Engineer: The target is a DUF427 domain-containing protein, with this sequence: MKAIWNNQIVAESANTIIIENNHYFPPESINPTYFKDSDTTSTCHWKGTANYKTIVVDGVANEDAAWYYANPSALAKGIAGYYAFWKGVKIES

The starting nanobody, numbered sequentially rather than by an antibody scheme, is: QLQLVESGGGLVQAGGSMRLSCAASRNIVNYATGWHRQAPGKQRELVAKILYVLELYADSVKGRFTISRDNTKNTVYLQMNSLKVEDTAVYYCAAEDISTPELYWGQGTQVTVSS

Analyst: All structures and binding outcomes here are computed predictions, not measurements.

Engineer: The first variant is Leu54Trp/Leu56Met/Ile98Lys. In CDR2, Leu54 rests against target Ile19, Trp46, Leu75, Ala76 and Gly78, and Leu56 against target Ala74 and Leu75. In CDR3, Ile98 meets target His45 and Trp46. Does this weaken or strengthen the grip?

Analyst: It greatly weakens the predicted grip, so the start remains the running best. No reliable pose emerges, and the three substitutions can't be judged separately.

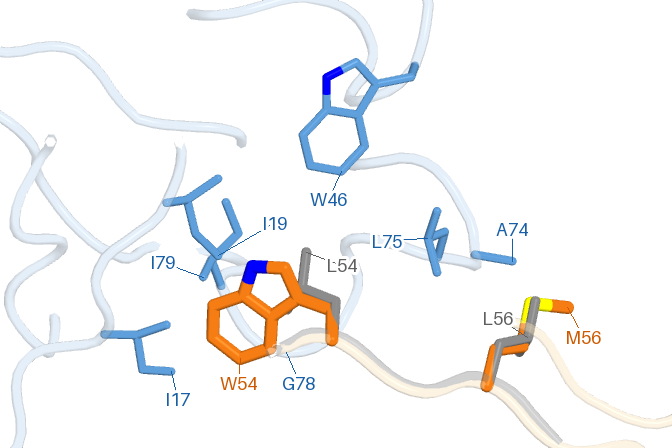
Leu54Trp/Leu56Met on the earlier pose, with old side chains gray, new ones orange, and target residues including Ile19, Trp46 and Leu75 blue. Each close-up shows one of several predicted models, with close polar atoms joined by dashes; some don't hold up in repeat predictions, and the text doesn't count them.

Engineer: Ala32Val/Thr33Val/Leu54Gly changes Leu54 and two CDR1 residues: Ala32, which grazes target Leu75, and Thr33, which has no lasting contact. Would it bind any differently?

Analyst: Yes, far more weakly in the prediction, with no settled pose. Losing the leucine side chain is a plausible cause, though it isn't isolated.

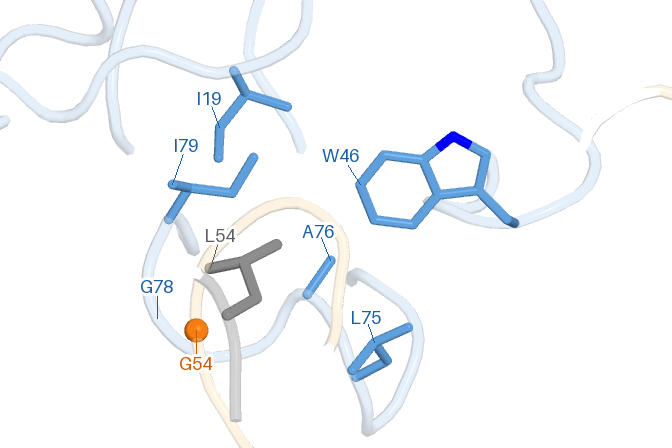
Leu54Gly on the earlier pose, near target Ile19, Trp46 and Leu75.

Engineer: In CDR2, Lys49 touches target Leu75, and Leu51 touches target Trp46 and Leu75. Asp97 in CDR3 has no regular partner. True or false: Lys49Met/Leu51Ile/Asp97Gln strengthens binding.

Analyst: False; predicted binding gets much weaker. Without a dependable pose, the contacts can't say why.

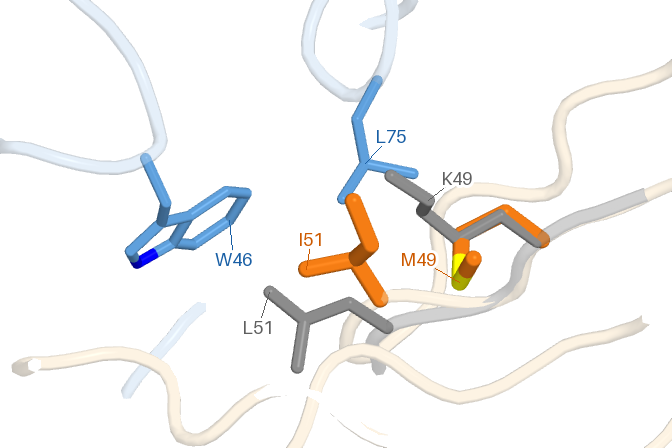
Lys49Met/Leu51Ile on the earlier pose, beside target Trp46 and Leu75.

Engineer: Val53 in CDR2 only brushes target Ile17 and Ile19. Does Thr33Val/Val53Gly/Leu54Gly improve affinity?

Analyst: No, predicted affinity drops sharply, and the binder's placement is uncertain. Adjacent glycines may both remove nonpolar surface and loosen the loop.

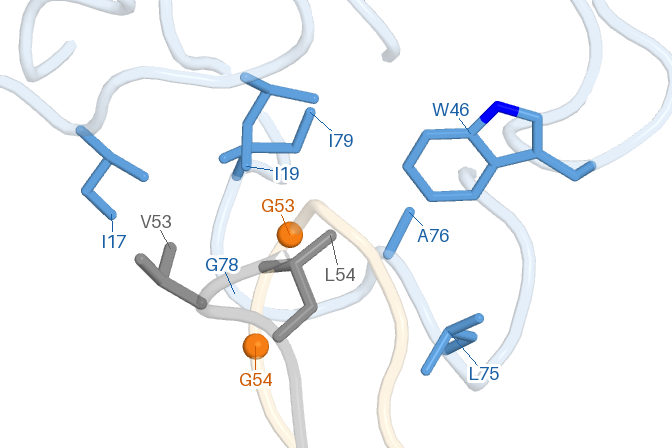
Val53Gly/Leu54Gly on the earlier pose, near target Ile17, Ile19 and Trp46.

Engineer: What's the effect of Ala32Ile, replacing the alanine that just reaches target Leu75?

Analyst: Positive, as modelled, and it becomes the running best. Ile32 lies against target Trp46 and Leu75, although binder Leu51 loses its contact with the latter. The larger nonpolar side chain probably fills space that alanine leaves empty.

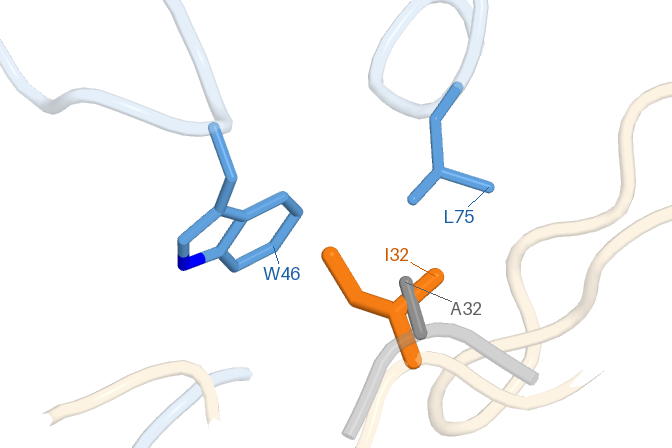
Ala32Ile beside target Trp46 and Leu75.

Engineer: Pro101 in CDR3 sits against target His45. With Ile32 in place, does Pro101Met weaken or strengthen the grip?

Analyst: It strengthens the predicted grip and is carried forward. Met101 still meets target His45, and binder Leu54 picks up contact with target Gly78. A flexible side chain may fit the histidine ring better, or removing proline may let the loop relax.

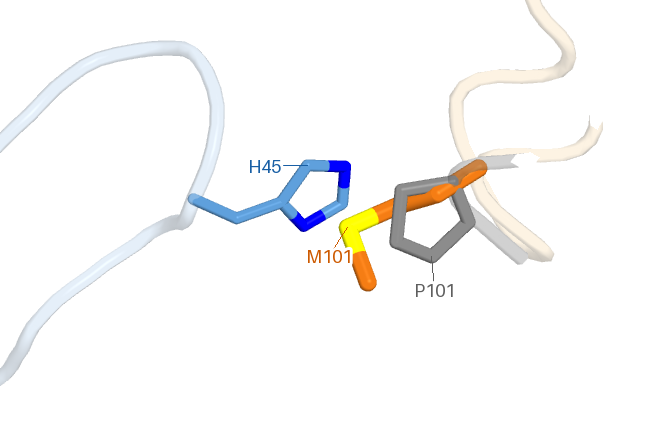
Pro101Met beside target His45.

Engineer: Tyr52 in CDR2 contacts target Ile19 and Glu20, hydrogen bonding to the latter's backbone. Would Tyr52Arg bind differently from the running best?

Analyst: Yes, it's predicted to bind more weakly. Arg52 keeps only target Ile19 and forms no salt bridge with Glu20. An opposite charge nearby apparently can't replace the fit of tyrosine's ring and hydroxyl.

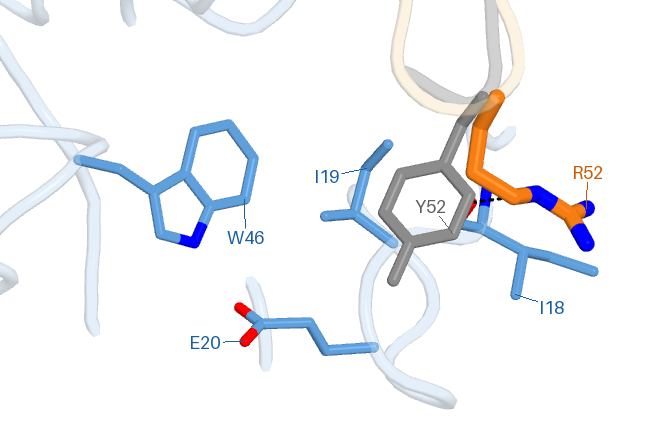
Tyr52Arg near target Ile19, Glu20 and Trp46.

Engineer: True or false: Met101Asp, replacing the methionine against target His45, strengthens binding.

Analyst: False; computed binding gets weaker, so methionine stays. Asp101 touches the histidine and adds a hydrogen bond to it. That bond may not repay the cost of drawing a carboxylate out of water and losing methionine's nonpolar surface.

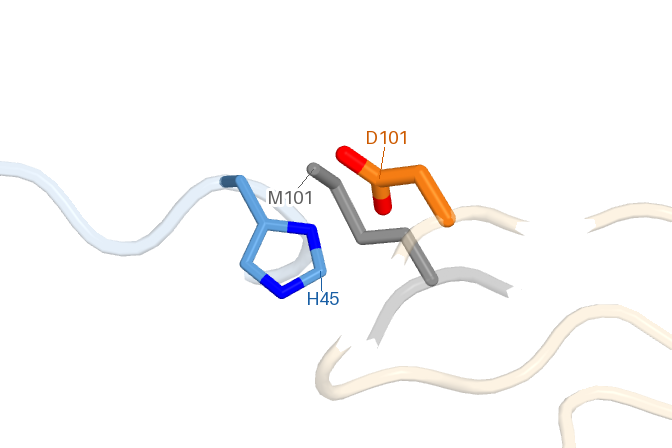
Met101Asp beside target His45.

Engineer: Ile98 now leans on target Glu20 and Trp46, and its backbone hydrogen bonds to target His45. Does Ile98Lys improve affinity?

Analyst: No, predicted affinity is steady, and Ile98 stays. Lys98 keeps target Trp46 and forms a salt bridge with Glu20, while the backbone bond to His45 passes to binder Ser99. However, binder Ile32 loses target Trp46, and binder Leu54 loses target Gly78. Gains and losses seem to cancel.

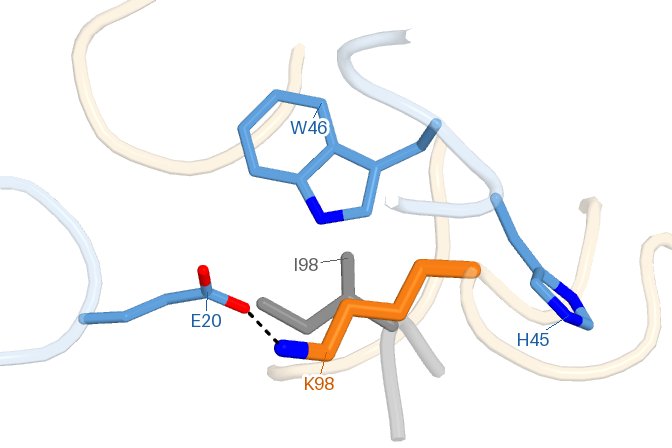
Ile98Lys among target Glu20, His45 and Trp46.

Engineer: And the effect of Ile98Arg, at that same site?

Analyst: Negative, by prediction. Arg98 also meets target Trp46 and pairs with Glu20. Again binder Ser99 bonds to target His45, and binder Leu54 loses target Gly78. The contacts don't explain why arginine fares worse than lysine, though its bulkier tip may be harder to accommodate.

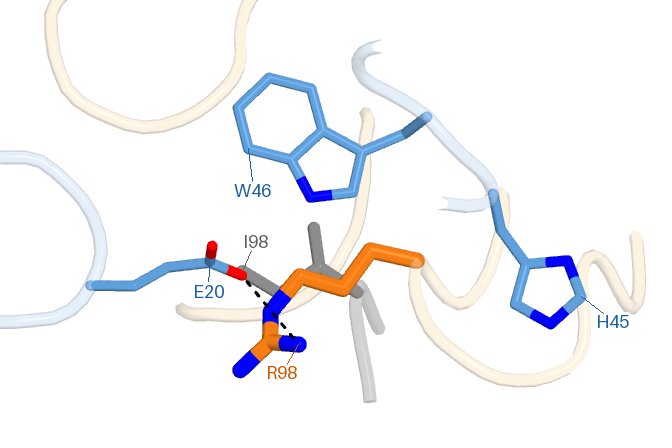
Ile98Arg among target Glu20, His45 and Trp46.

Engineer: Val53 skims target Ile17, Leu54 sits in the target patch around Trp46 and Leu75, and Met101 meets target His45. Does Val53Asp/Leu54Gly/Met101Glu weaken or strengthen the grip?

Analyst: It severely weakens the modelled grip, leaving no trustworthy pose. Three nonpolar side chains disappear and two negative charges arrive, any of which could contribute.

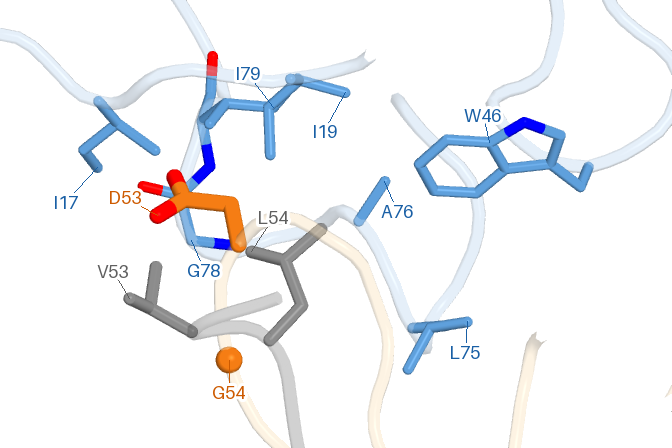
Val53Asp/Leu54Gly on the earlier pose, near target Ile17, Ile19 and Leu75.

Engineer: Would Leu54Asn alone, in that same patch, change binding?

Analyst: Yes, predicted binding is far weaker, with no clear pose. This isolates position 54. Asparagine is close to leucine in size but polar, which suggests that the patch needs a hydrophobic partner.

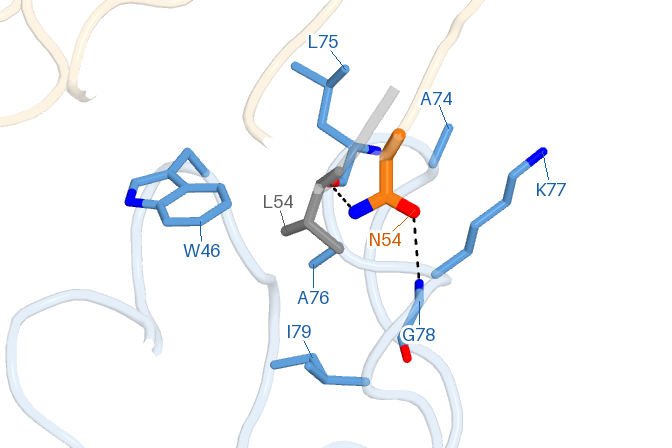
Leu54Asn near target Trp46, Leu75, Ala76 and Gly78.

Engineer: True or false: Tyr52His, putting a different ring where tyrosine meets target Ile19 and Glu20, strengthens binding.

Analyst: False; binding is expected to weaken. His52 retains only target Ile19, and binder Leu54 loses target Gly78. The smaller ring probably can't span the same surface, so being aromatic seems insufficient.

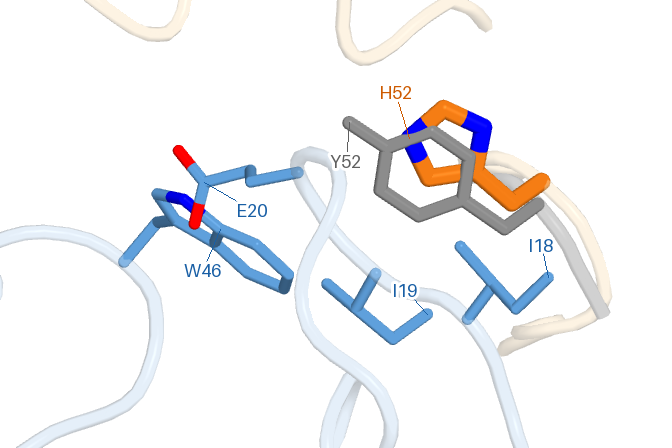
Tyr52His near target Ile19, Glu20 and Trp46.

Engineer: In CDR2, Leu51 now touches target Trp46, Glu55 grazes target Leu75, and Leu56 covers target Ala74 and Leu75. What's the effect of Leu51Val/Glu55Thr/Leu56Asp?

Analyst: Positive in the prediction, so all three join Ile32 and Met101 in the running best. Val51 reaches both target Trp46 and Leu75. Thr55 only brushes target Ala74 and Leu75, while Asp56 keeps leucine's contacts. Valine may fit better alongside binder Ile32, but no single substitution can take the credit.

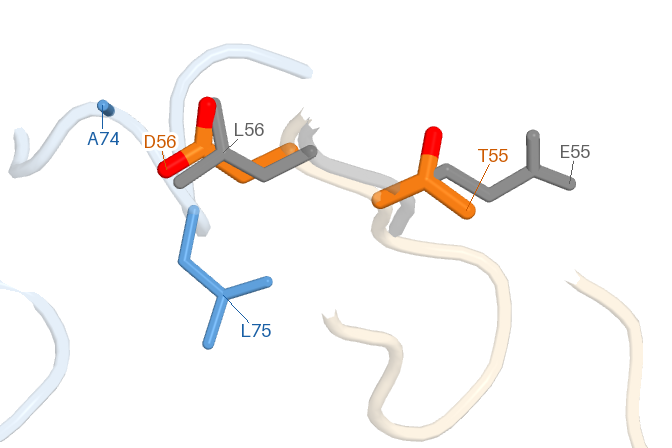
Glu55Thr/Leu56Asp beside target Ala74 and Leu75.

Engineer: In this running best, Tyr52 lies against target Ile19, Glu20 and Trp46. Does Tyr52Ser weaken or strengthen the grip?

Analyst: It greatly weakens the predicted grip. Ser52 hydrogen bonds to the backbone of target Ile18 but gives up all three of tyrosine's contacts. One small polar group seems a poor exchange for a broad ring.

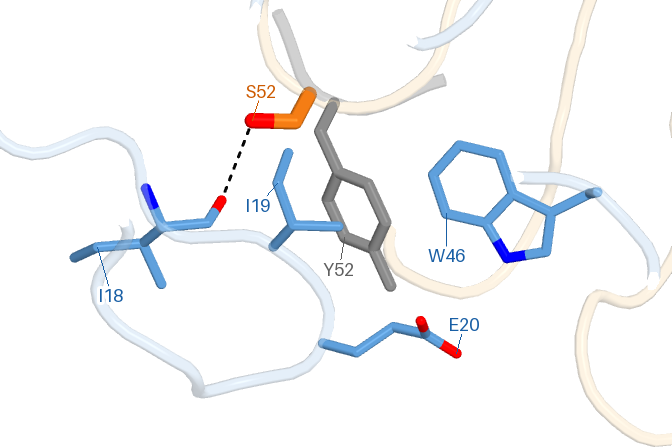
Tyr52Ser near target Ile18, Ile19, Glu20 and Trp46.

Engineer: Val51 and Leu54 share target Trp46 and Leu75, with binder Thr55 at the fringe. Would Val51Ile/Leu54Asp/Thr55Ser bind any differently?

Analyst: Yes, more weakly, as computed. Ile51 keeps valine's contacts. Asp54 leaves target Ile19 and Trp46, touches Leu75, Ala76 and Lys77, and hydrogen bonds to the backbone of Lys77 and Gly78. Ser55's backbone also bonds to target Lys77, while binder Asp56 loses target Leu75. The new polar bonds apparently don't make up for the lost hydrophobic contact.

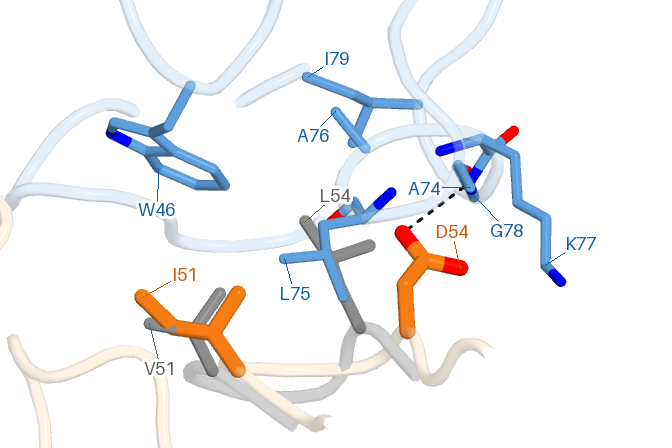
Val51Ile/Leu54Asp near target Trp46, Leu75, Lys77 and Gly78.

Engineer: Lys49 meets target Leu75, Tyr52 spans target Ile19, Glu20 and Trp46, and Met101 meets target His45. True or false: Lys49Tyr/Tyr52Met/Met101Tyr strengthens binding.

Analyst: False; predicted binding is much weaker, and the pose is unresolved. That fits the other losses of Tyr52, although either new tyrosine could also crowd the interface.

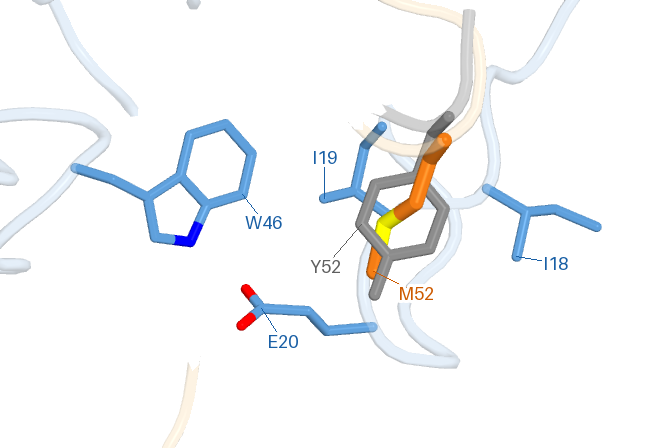
Tyr52Met on the earlier pose, near target Ile19, Glu20 and Trp46.

Engineer: Ile50 in CDR2 has no consistent target contact, whereas Leu54 and Leu56's replacement, Asp56, both lie against target Leu75 and its neighbours. Does Ile50Asp/Leu54Phe/Asp56Gly improve affinity?

Analyst: No, computed affinity falls steeply, with no convincing pose. Phenylalanine may be too bulky, or aspartate and glycine may disturb the loop; this variant can't distinguish those causes.

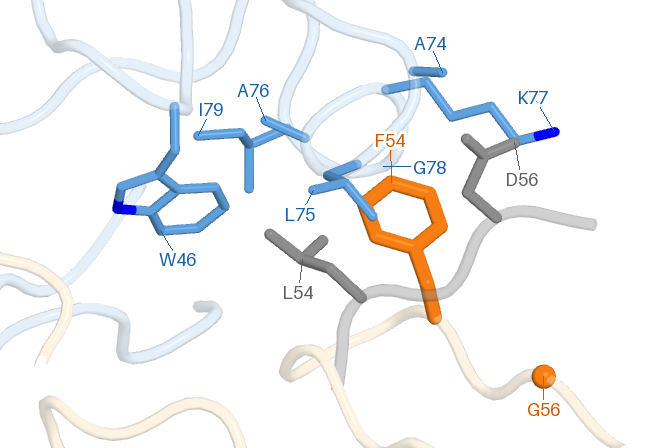
Leu54Phe/Asp56Gly on the earlier pose, near target Trp46, Ala74 and Leu75.

Engineer: Asp56 touches target Ala74 and Leu75. What's the effect of Asp56Met?

Analyst: Neutral, as predicted, so aspartate stays. Met56 touches the same pair. Similar results for charged and nonpolar side chains suggest a tolerant, partly exposed position.

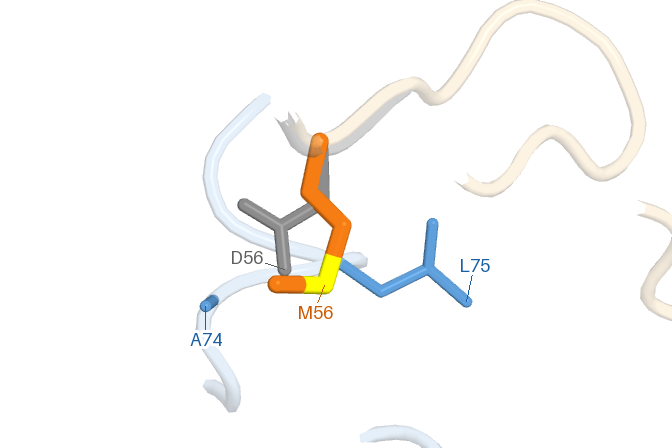
Asp56Met beside target Ala74 and Leu75.

Engineer: Which design ranks best overall?

Analyst: The one carrying Ala32Ile/Leu51Val/Glu55Thr/Leu56Asp/Pro101Met. It's predicted to bind far better than the start, with a confidently modelled interface. Its sequence is: QLQLVESGGGLVQAGGSMRLSCAASRNIVNYITGWHRQAPGKQRELVAKIVYVLTDYADSVKGRFTISRDNTKNTVYLQMNSLKVEDTAVYYCAAEDISTMELYWGQGTQVTVSS

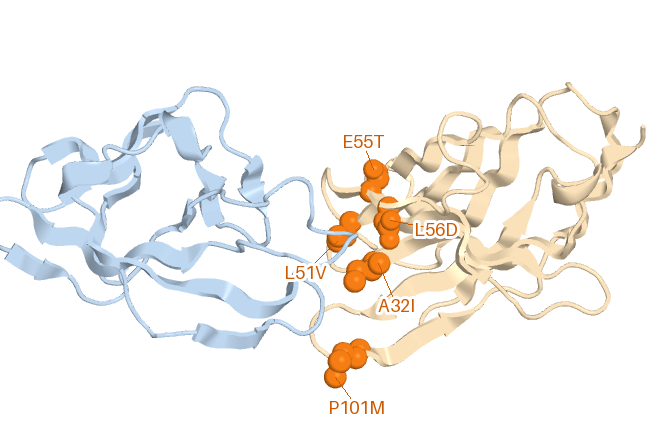
The whole final complex, with the target pale blue, the binder pale orange and side chains that differ from the start as orange spheres.

Engineer: What does this target want from a binder?

Analyst: The predictions favor close nonpolar contact with target Ile19, Trp46 and Leu75. On the binder, the clearest needs are leucine at 54 and tyrosine at 52, since every variant replacing either ranks lower. Isoleucine beats alanine at 32, and methionine at 101 beats proline or aspartate against target His45.

Binder Val51 and Lys49 also cover target Leu75, though neither position is varied alone. Binder position 98 accepts isoleucine or lysine against target Trp46 but disfavors arginine, and 56 accepts aspartate or methionine.

The predictions argue against glycine or polar residues at 54, against shrinking the side chain at 52, and against trading hydrophobic fit for a hydrogen bond or salt bridge.